The target is an M24 family metallopeptidase from a Euryarchaeota archaeon.

Target sequence: MYHMYCSDVTRTVVVGAASEEQSRMHDTVARAQAAALAKMKPGSKGKSVDAAARDLIDRTKYKGRFIHGLGHSIGLAVHDGGALNPSSDLVLRPNMVFTDEPGVYVPGFGGVRIEDDVLITKKGPRYMSTAPRGLLEL

Starting minibinder: QELRYMVLDSEDERNLLEAALKALDPDADPDDKEELRKAVRKIIEKNGGSPRPLIINIHFSKDGVHIYWREQ

Modelled complex:
Amino acid sequence: MYHMYCSDVTRTVVVGAASEEQSRMHDTVARAQAAALAKMKPGSKGKSVDAAARDLIDRTKYKGRFIHGLGHSIGLAVHDGGALNPSSDLVLRPNMVFTDEPGVYVPGFGGVRIEDDVLITKKGPRYMSTAPRGLLEL
Amino acid sequence: QELRYMVLDSEDERNLLEAALKALDPDADPDDKEELRKAVRKIIEKNGGSPRPLIINIHFSKDGVHIYWREQ
């Protein structure tokens, strides 16, 4: 099995030069992802992880545009209880793996999602994917 | 306000995967980015989409590589 196929990764790209608004939208999602990552440690609740990203987005012009949960579990360790969303009471523990995938969607304009797999370790979260997270201009 | 989905044949999927892996590598150069641009543009045009989508999501999973876009 190719390990690059074993993870959920989303990157957002733009064809041509990014406009200021496209860059702002992407930066907002990237910062939300980082905020969620900081909470992805043993003992944290799924809803706290989601809130870290959601509250950041909701303090911007994109309030209300993050319309799904922050992430879900991957693998066998947390199959049925593995949501990181506003109502999740799941307590994160070492060796669990979750997606960290905030997104912002503006009708008529576009959307950004950045998704990485995160391993929860005793010392905190570790990204399992290595692809650059910046907005790639094609 | 729905994202467009496309079904890729195995050649398109392989070409997209190869180009994306190179362009998303930390050591990618401008030629790697241009190859990804060509691969994405070909797929969108082949499936009847706009030749200039503004924002594209490229999703990698155990099931392969998938592309979603929204025309502006």
């Amino acid at each position: 099995m190719y390990h690059m196929y074993c993870s959920d990764v989303t990157r957002t790209v733009v064809v041509g030069a990014a406009s200021e608004e496209q860059s702002r939208m992407h930066d907002t999602v990237a910062r939300a992802q980082a905020a969620a990552l900081a909470k992805m440690k043993p003992g944290s609740k799924g809803k706290s992880v989601d809130a870290a990203a959601r509250d950041l987005i909701d303090r911007t012009k994109y309030k209300g545009r993050f319309i799904h949960g922050l992430g879900h579990s991957i693998g066998l360790a947390v199959h049925d209880g593995g949501a990181l969303n506003p109502s999740s009471d799941l307590v994160l523990r070492p060796n669990m793996v979750f997606t960290d995938e905030p997104g912002v969607y503006v009708p008529g304009f576009g959307g950004v999602r950045i998704e990485d797999d995160v391993l929860i370790t005793k010392k905190g979260p570790r990204y399992m994917s290595t692809a650059p997270r910046g907005l790639l201009e094609l | 306000q729905e994202l467009r989905y496309m079904v890729l044949d195995s050649e398109d999927e392989r070409n997209l995967l190869e180009a994306a892996l190179k362009a998303l590598d930390p050591d990618a150069d401008p030629d790697d980015k241009e190859e990804l641009r060509k691969a994405v543009r070909k797929i969108i045009e082949k499936n009847g989409g706009s030749p200039r989508p503004l924002i594209i999501n490229i999703h990698f999973s155990k099931d392969g590589v998938h592309i979603y876009w929204r025309e502006q």

All structures and binding outcomes here come from computation, not from experiments.

## Design 1

Computationally, the binder carrying Q72→I binds comparably to the starting design. Neither settles into a reliable pose, so there are no contacts to compare, and the start remains the current lead.

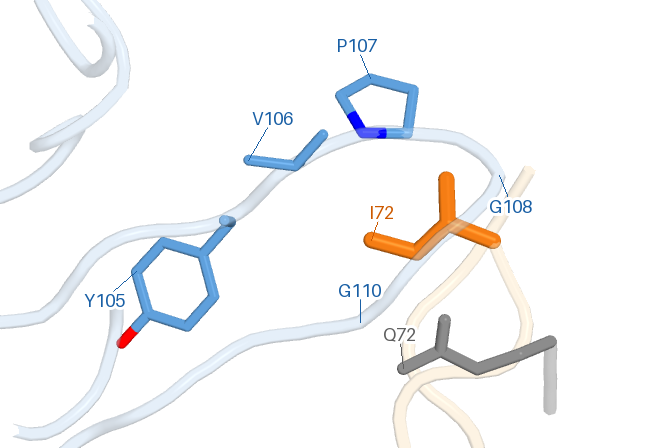
Q72→I near target Y105, P107 and G110, with the old binder overlaid on the new pose; old side chains are gray, new ones orange and target residues blue. Only one of the repeated predictions is pictured each time, with dashes for its possible hydrogen bonds; the text counts only contacts that most of the models share.

## Design 2

When P53→G is modeled, the complex is greatly stabilized. A defined pose appears, with G53 in the binder's second strand making backbone hydrogen bonds to target V15 and Q22. Proline lacks an amide hydrogen and restricts the backbone, so removing it probably lets this strand pair with the target's. This becomes the current lead.

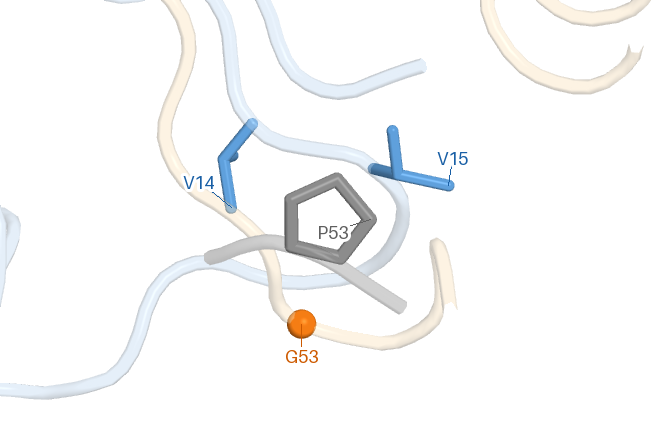
P53→G beside target V14 and V15, with the old binder overlaid on the new pose.

## Design 3

For L17→E/L54→F/I56→N, the predicted change in binding is a large decrease, and the edits are dropped. In the lead, L17 rests on target Y5, while L54 and I56 pair through their backbones with target V15 and V13. The variant has no dependable pose. Adding polar groups to hydrophobic contacts may contribute, but the three edits can't be separated.

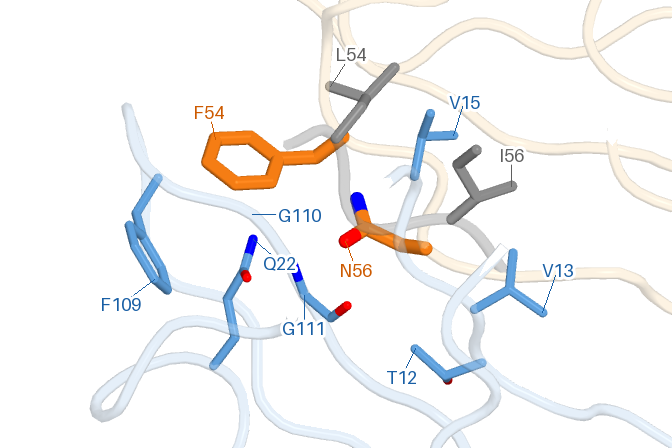
I56→N and L54→F near target V13, V15 and Q22.

## Design 4

We'd expect R37→I/R52→K to bind much more weakly than the current lead, which stays. R37, in the second helix, lay against target L138 and hydrogen-bonded to its backbone, while R52 only grazed target V15. The pose is now uncertain. R37→I is the likelier cause, since it replaces the more engaged residue with one that suits helices less well.

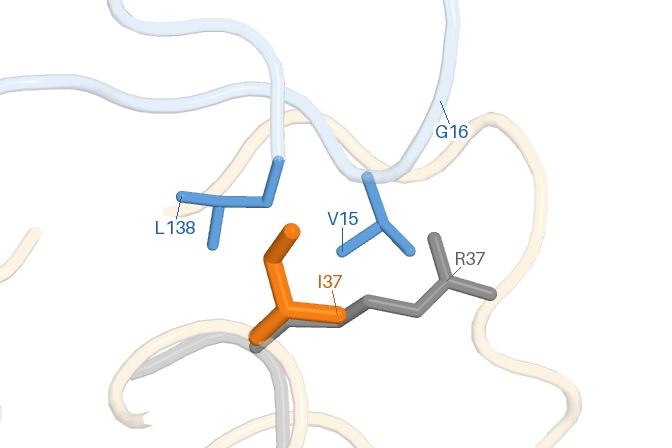
R37→I with target V15, G16 and L138.

## Design 5

In the model, I58→D/R70→Y compares very unfavorably with the current lead and is discarded. I58 paired with the backbone of target R11 and covered target V13, and R70 lay over target G110. No clear pose survives. Aspartate is a poor strand former and a poor neighbor for valine, though the bulky tyrosine could also be responsible.

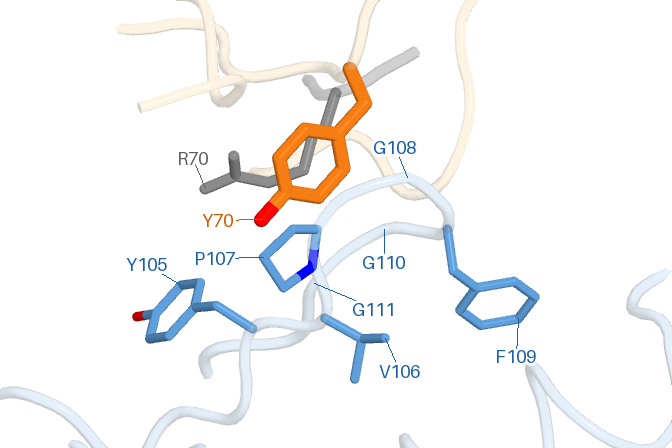
R70→Y beside target Y105 and the stretch through G111.

## Design 6

Modeling H59→Y leaves the complex about as stable as before, so the lead is unchanged. Tyrosine keeps histidine's hydrogen bond to target D8 and also packs against it. Elsewhere, binder Y68 gains contact with target R113 while contacts with target M1 and M4 are lost, which may even things out.

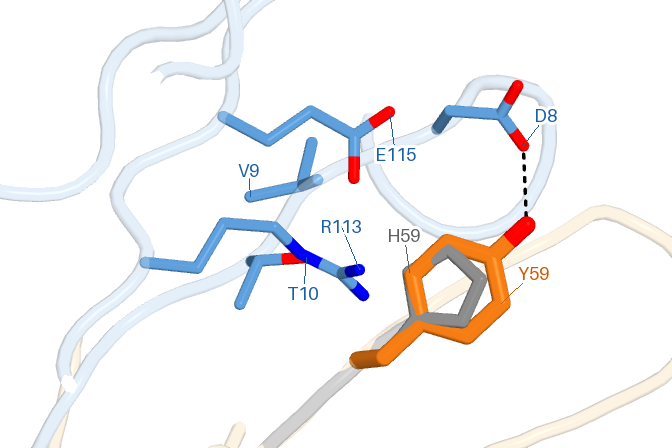
H59→Y near target D8, R113 and E115.

## Design 7

The predicted effect of A20→T on binding is a decrease, and it isn't kept. A20 just brushed target M1, and threonine makes no lasting contact. That small difference hardly explains the result. A β-branched residue may simply fit the first helix less well than alanine.

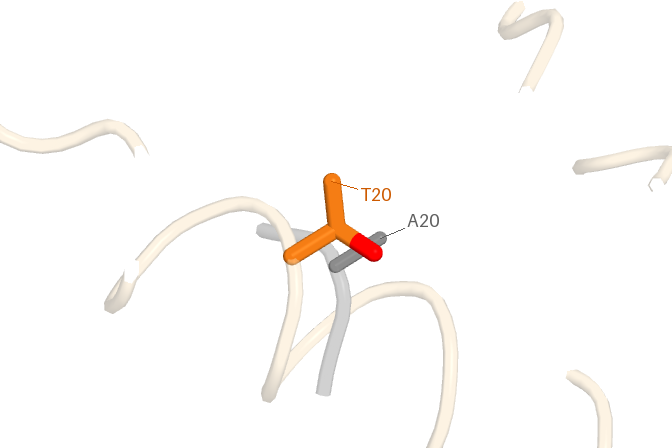
A20→T, with no target residue close enough to draw.

## Design 8

For R52→K/H59→N/Q72→M, we'd expect binding on par with the current lead, which stays. N59 trades the hydrogen bond to target D8 for bonds to target T10, E115 and the V9 backbone, while positions 52 and 72 remain peripheral. Position 59 seems to accept various hydrogen-bonding side chains. Lysine being tolerated at 52 also strengthens the case against R37→I in design 4.

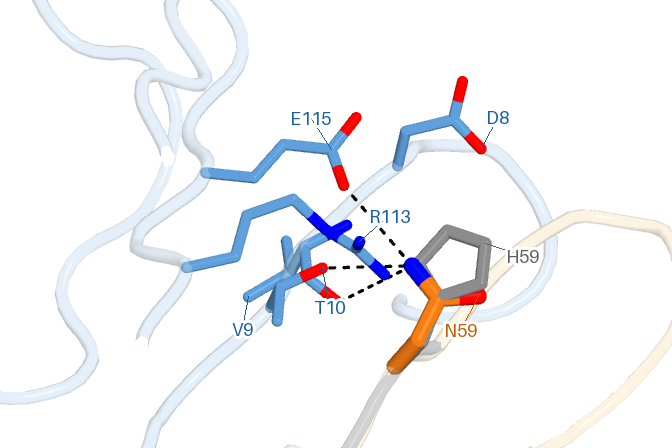
H59→N among target D8, V9, T10 and E115.

## Design 9

Computationally, L24→D/D25→M/E71→M binds less well than the current lead and is set aside. Position 24 leaves target M4 and R11 and puts a carboxylate against hydrophobic target L136, a plausible cost. Position 25 gives up target M1 and only skims P132, and position 71 loses its light touch on the target. Binder L36 also comes off target L138.

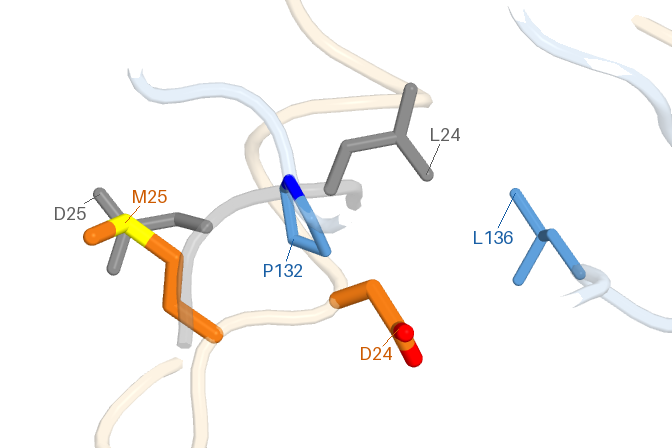
L24→D and D25→M near target P132 and L136, with the old binder overlaid on the new pose.

## Design 10

With L17→M/L21→A/P51→G modeled, the complex is destabilized, so the lead holds. Methionine still packs on target Y5, and position 51 still grazes target V15. The clearest loss is at 21, where alanine no longer reaches target M1 and M4, although added loop flexibility from glycine may also matter.

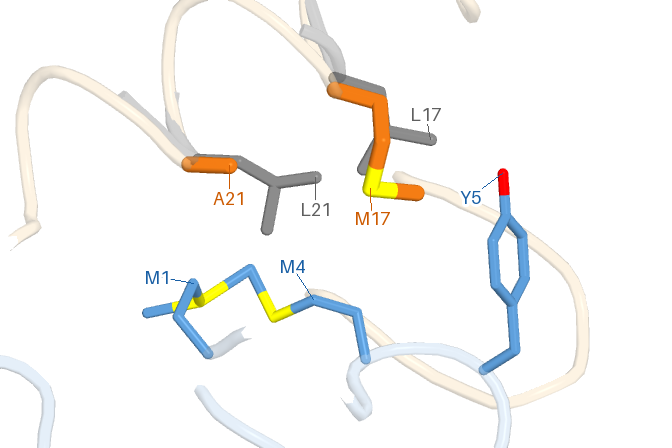
L21→A and L17→M with target M1, M4 and Y5.

## Design 11

For L36→A/R37→P/I58→V, predicted binding falls sharply, and none of the edits carries forward. L36 and R37 both packed on target L138, I58 covered target V13, and the variant has no trustworthy pose. Shortening one helix residue and placing proline next to it probably disrupts the L138 contact, but the milder valine edit can't be cleared.

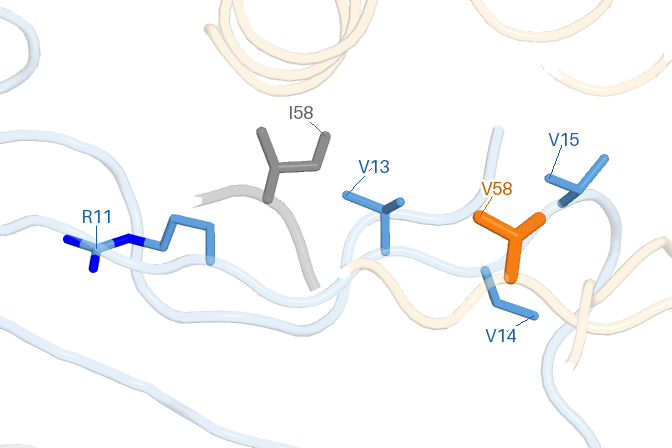
I58→V near target R11 and V13, with the variant overlaid on the earlier pose.

## Design 12

We'd expect L24→F/R70→V to bind much more strongly than the current lead, and it takes over. L24 touched target M4 and R11, whereas F24 spans R11, V13 and L136. R70 lay on target G110 alone, whereas V70 nestles against Y105, P107, G110 and G111. Both edits plausibly bury more nonpolar surface, so neither gets sole credit. Binder N57 also gains a hydrogen bond to the target R113 backbone.

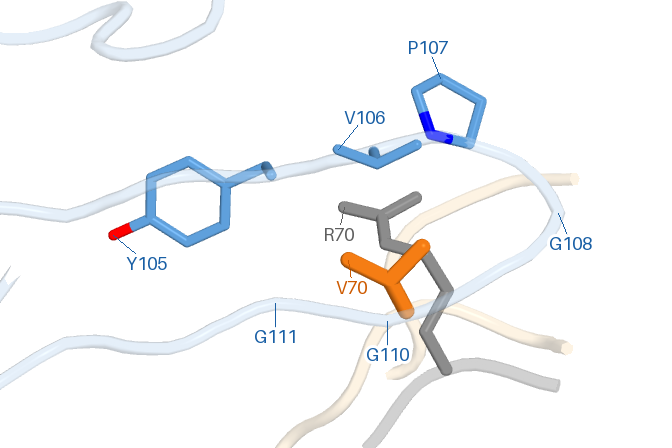
R70→V against target Y105, P107, G110 and G111.

## Design 13

In the model, I55→L/H59→K/F60→Y compares favorably with the current lead and replaces it. Where histidine hydrogen-bonded to target D8, K59 forms salt bridges with D8 and E115. Since neutral replacements made little difference here, positive charge is an attractive explanation, though it isn't tested alone. L55 trades target V112 for G110, and Y60 keeps phenylalanine's backbone pairing and packing with target V9. R37 loses its hydrogen bond to target L138, so that bond appears dispensable.

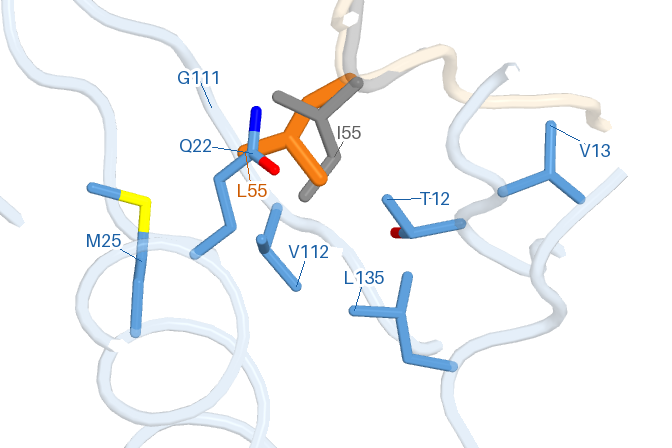
I55→L among target T12, Q22, V112 and L135.

## Design 14

When R41→P/N57→W/I58→W is modeled, the complex is strongly destabilized, and the lead stays. N57 hydrogen-bonded to target T12 and the backbones of G111 and R113. Tryptophan covers that area but makes none of those bonds, possibly leaving buried polar groups unsatisfied. W58 keeps isoleucine's contacts, while P41 loses target V15 and may distort the second helix.

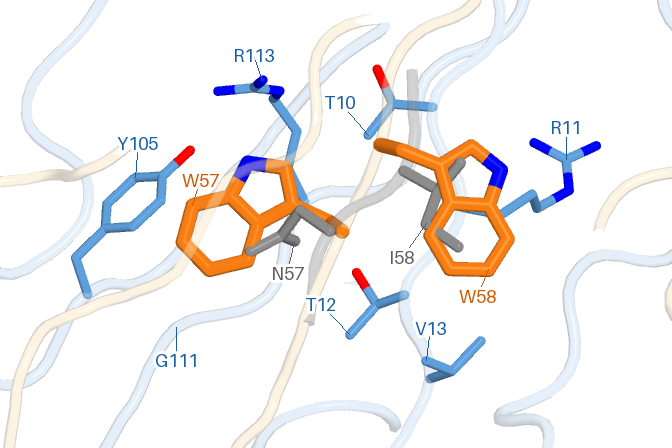
N57→W and I58→W with target T12, V13, G111 and R113.

## Design 15

The computed change in binding for L36→H is a large decrease, so leucine stays. It packed on target L138, while histidine holds no consistent contact, and binder K33 and P26 come off target L136 and T130. This lone edit suggests that a hydrophobic residue at 36 helps seat the second helix, which fits design 11 too.

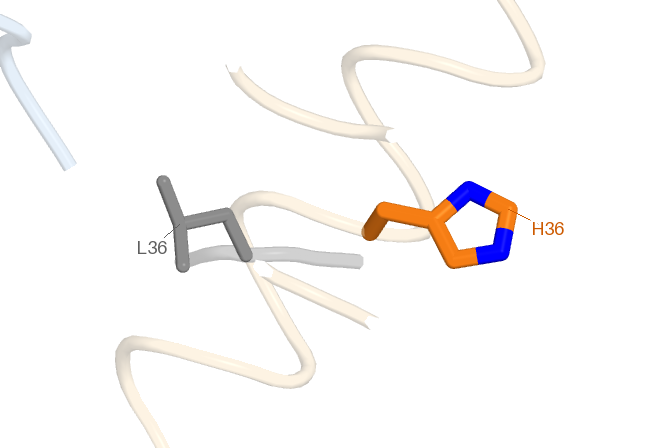
L36→H, with the old binder overlaid on the new pose and no target residue close enough to draw.

## Design 16

For E2→I/R52→Q/S61→N, we'd expect stronger binding than the current lead's, and all three edits carry forward. I2 packs on target P107, which glutamate only brushed. Q52 turns a glancing contact with target V15 into a hydrogen bond to its backbone. S61 rested on target D8, whereas N61 hydrogen-bonds to it and packs on target C6. Any of these may contribute.

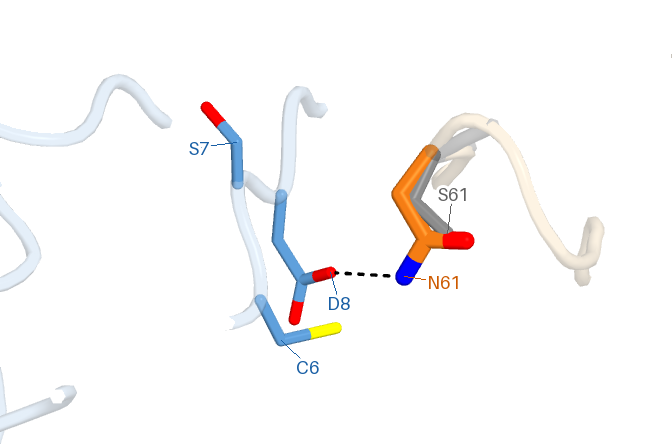
S61→N beside target C6, S7 and D8.

## Design 17

Computationally, A23→I/L54→Y/Y60→R binds far less well than the current lead and is dropped. I23 gains a contact with target L136, but Y54 loses the backbone pairing with target V15. R60 stays paired with target V9 without packing on it, and binder N61 loses target C6 and D8. The strand seems to loosen at both ends.

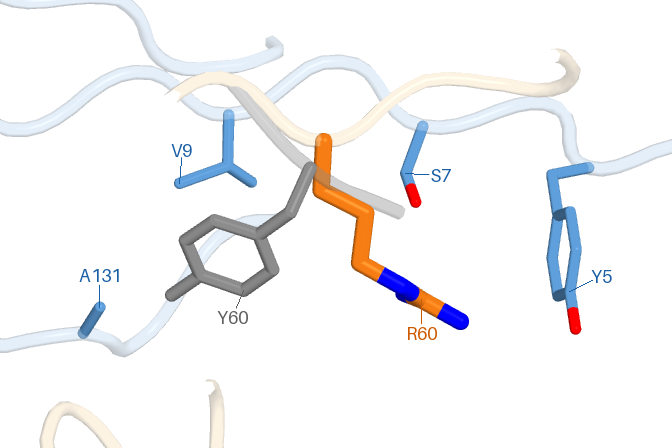
Y60→R near target Y5, V9 and A131.

## Design 18

Modeling I56→A leaves the complex essentially unaffected, so the lead stands. Alanine gives up packing on target V13 but keeps the backbone pairing with it. The backbone apparently matters more here, perhaps because binder F24 and I58 also cover V13. Lost packing at 56 is therefore unlikely to explain design 3 on its own.

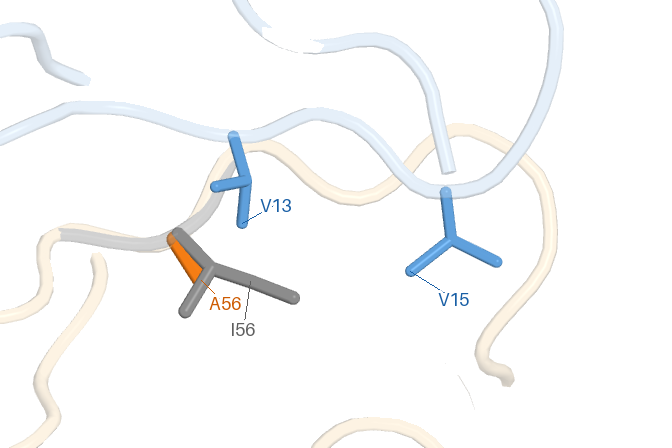
I56→A beside target V13 and V15.

## What the predictions favor

The best design overall is design 16, predicted to bind far better than the start and with a confident interface. It carries E2→I/L24→F/R52→Q/P53→G/I55→L/H59→K/F60→Y/S61→N/R70→V.

Final sequence: QILRYMVLDSEDERNLLEAALKAFDPDADPDDKEELRKAVRKIIEKNGGSPQGLLINIKYNKDGVHIYWVEQ

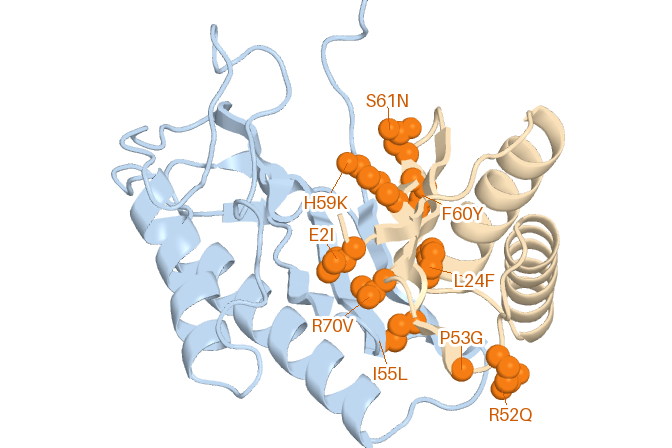
The final complex, with the target pale blue, the binder pale orange and side chains changed from the start shown as orange spheres.

Above all, the predictions favor a binder strand, residues 53 to 60, that pairs backbone to backbone with target V15, V13, R11 and V9. Glycine in place of proline at 53 is the one gain traced to a single edit.

Along that strand, the models favor a small polar residue at 57 for target T12 and the nearby backbone, lysine at 59 for target D8 and E115, and an aromatic at 60 over target V9. Isoleucine at 58 covers target V13, while 56 tolerates alanine. Neutral hydrogen-bonding side chains suit the flanking positions 52 and 61.

Around the strand, hydrophobic packing is favored: phenylalanine at 24 against target V13 and L136, leucine at 36 against target L138, and valine at 70 and isoleucine at 2 near target P107.

The clearest things to avoid are proline at 53, histidine at 36 and threonine at 20. Prolines in the second helix, acidic residues at 24 or 58, aromatics at 54 and tryptophan at 57 also accompany weaker predicted binding, though each appears only alongside other edits.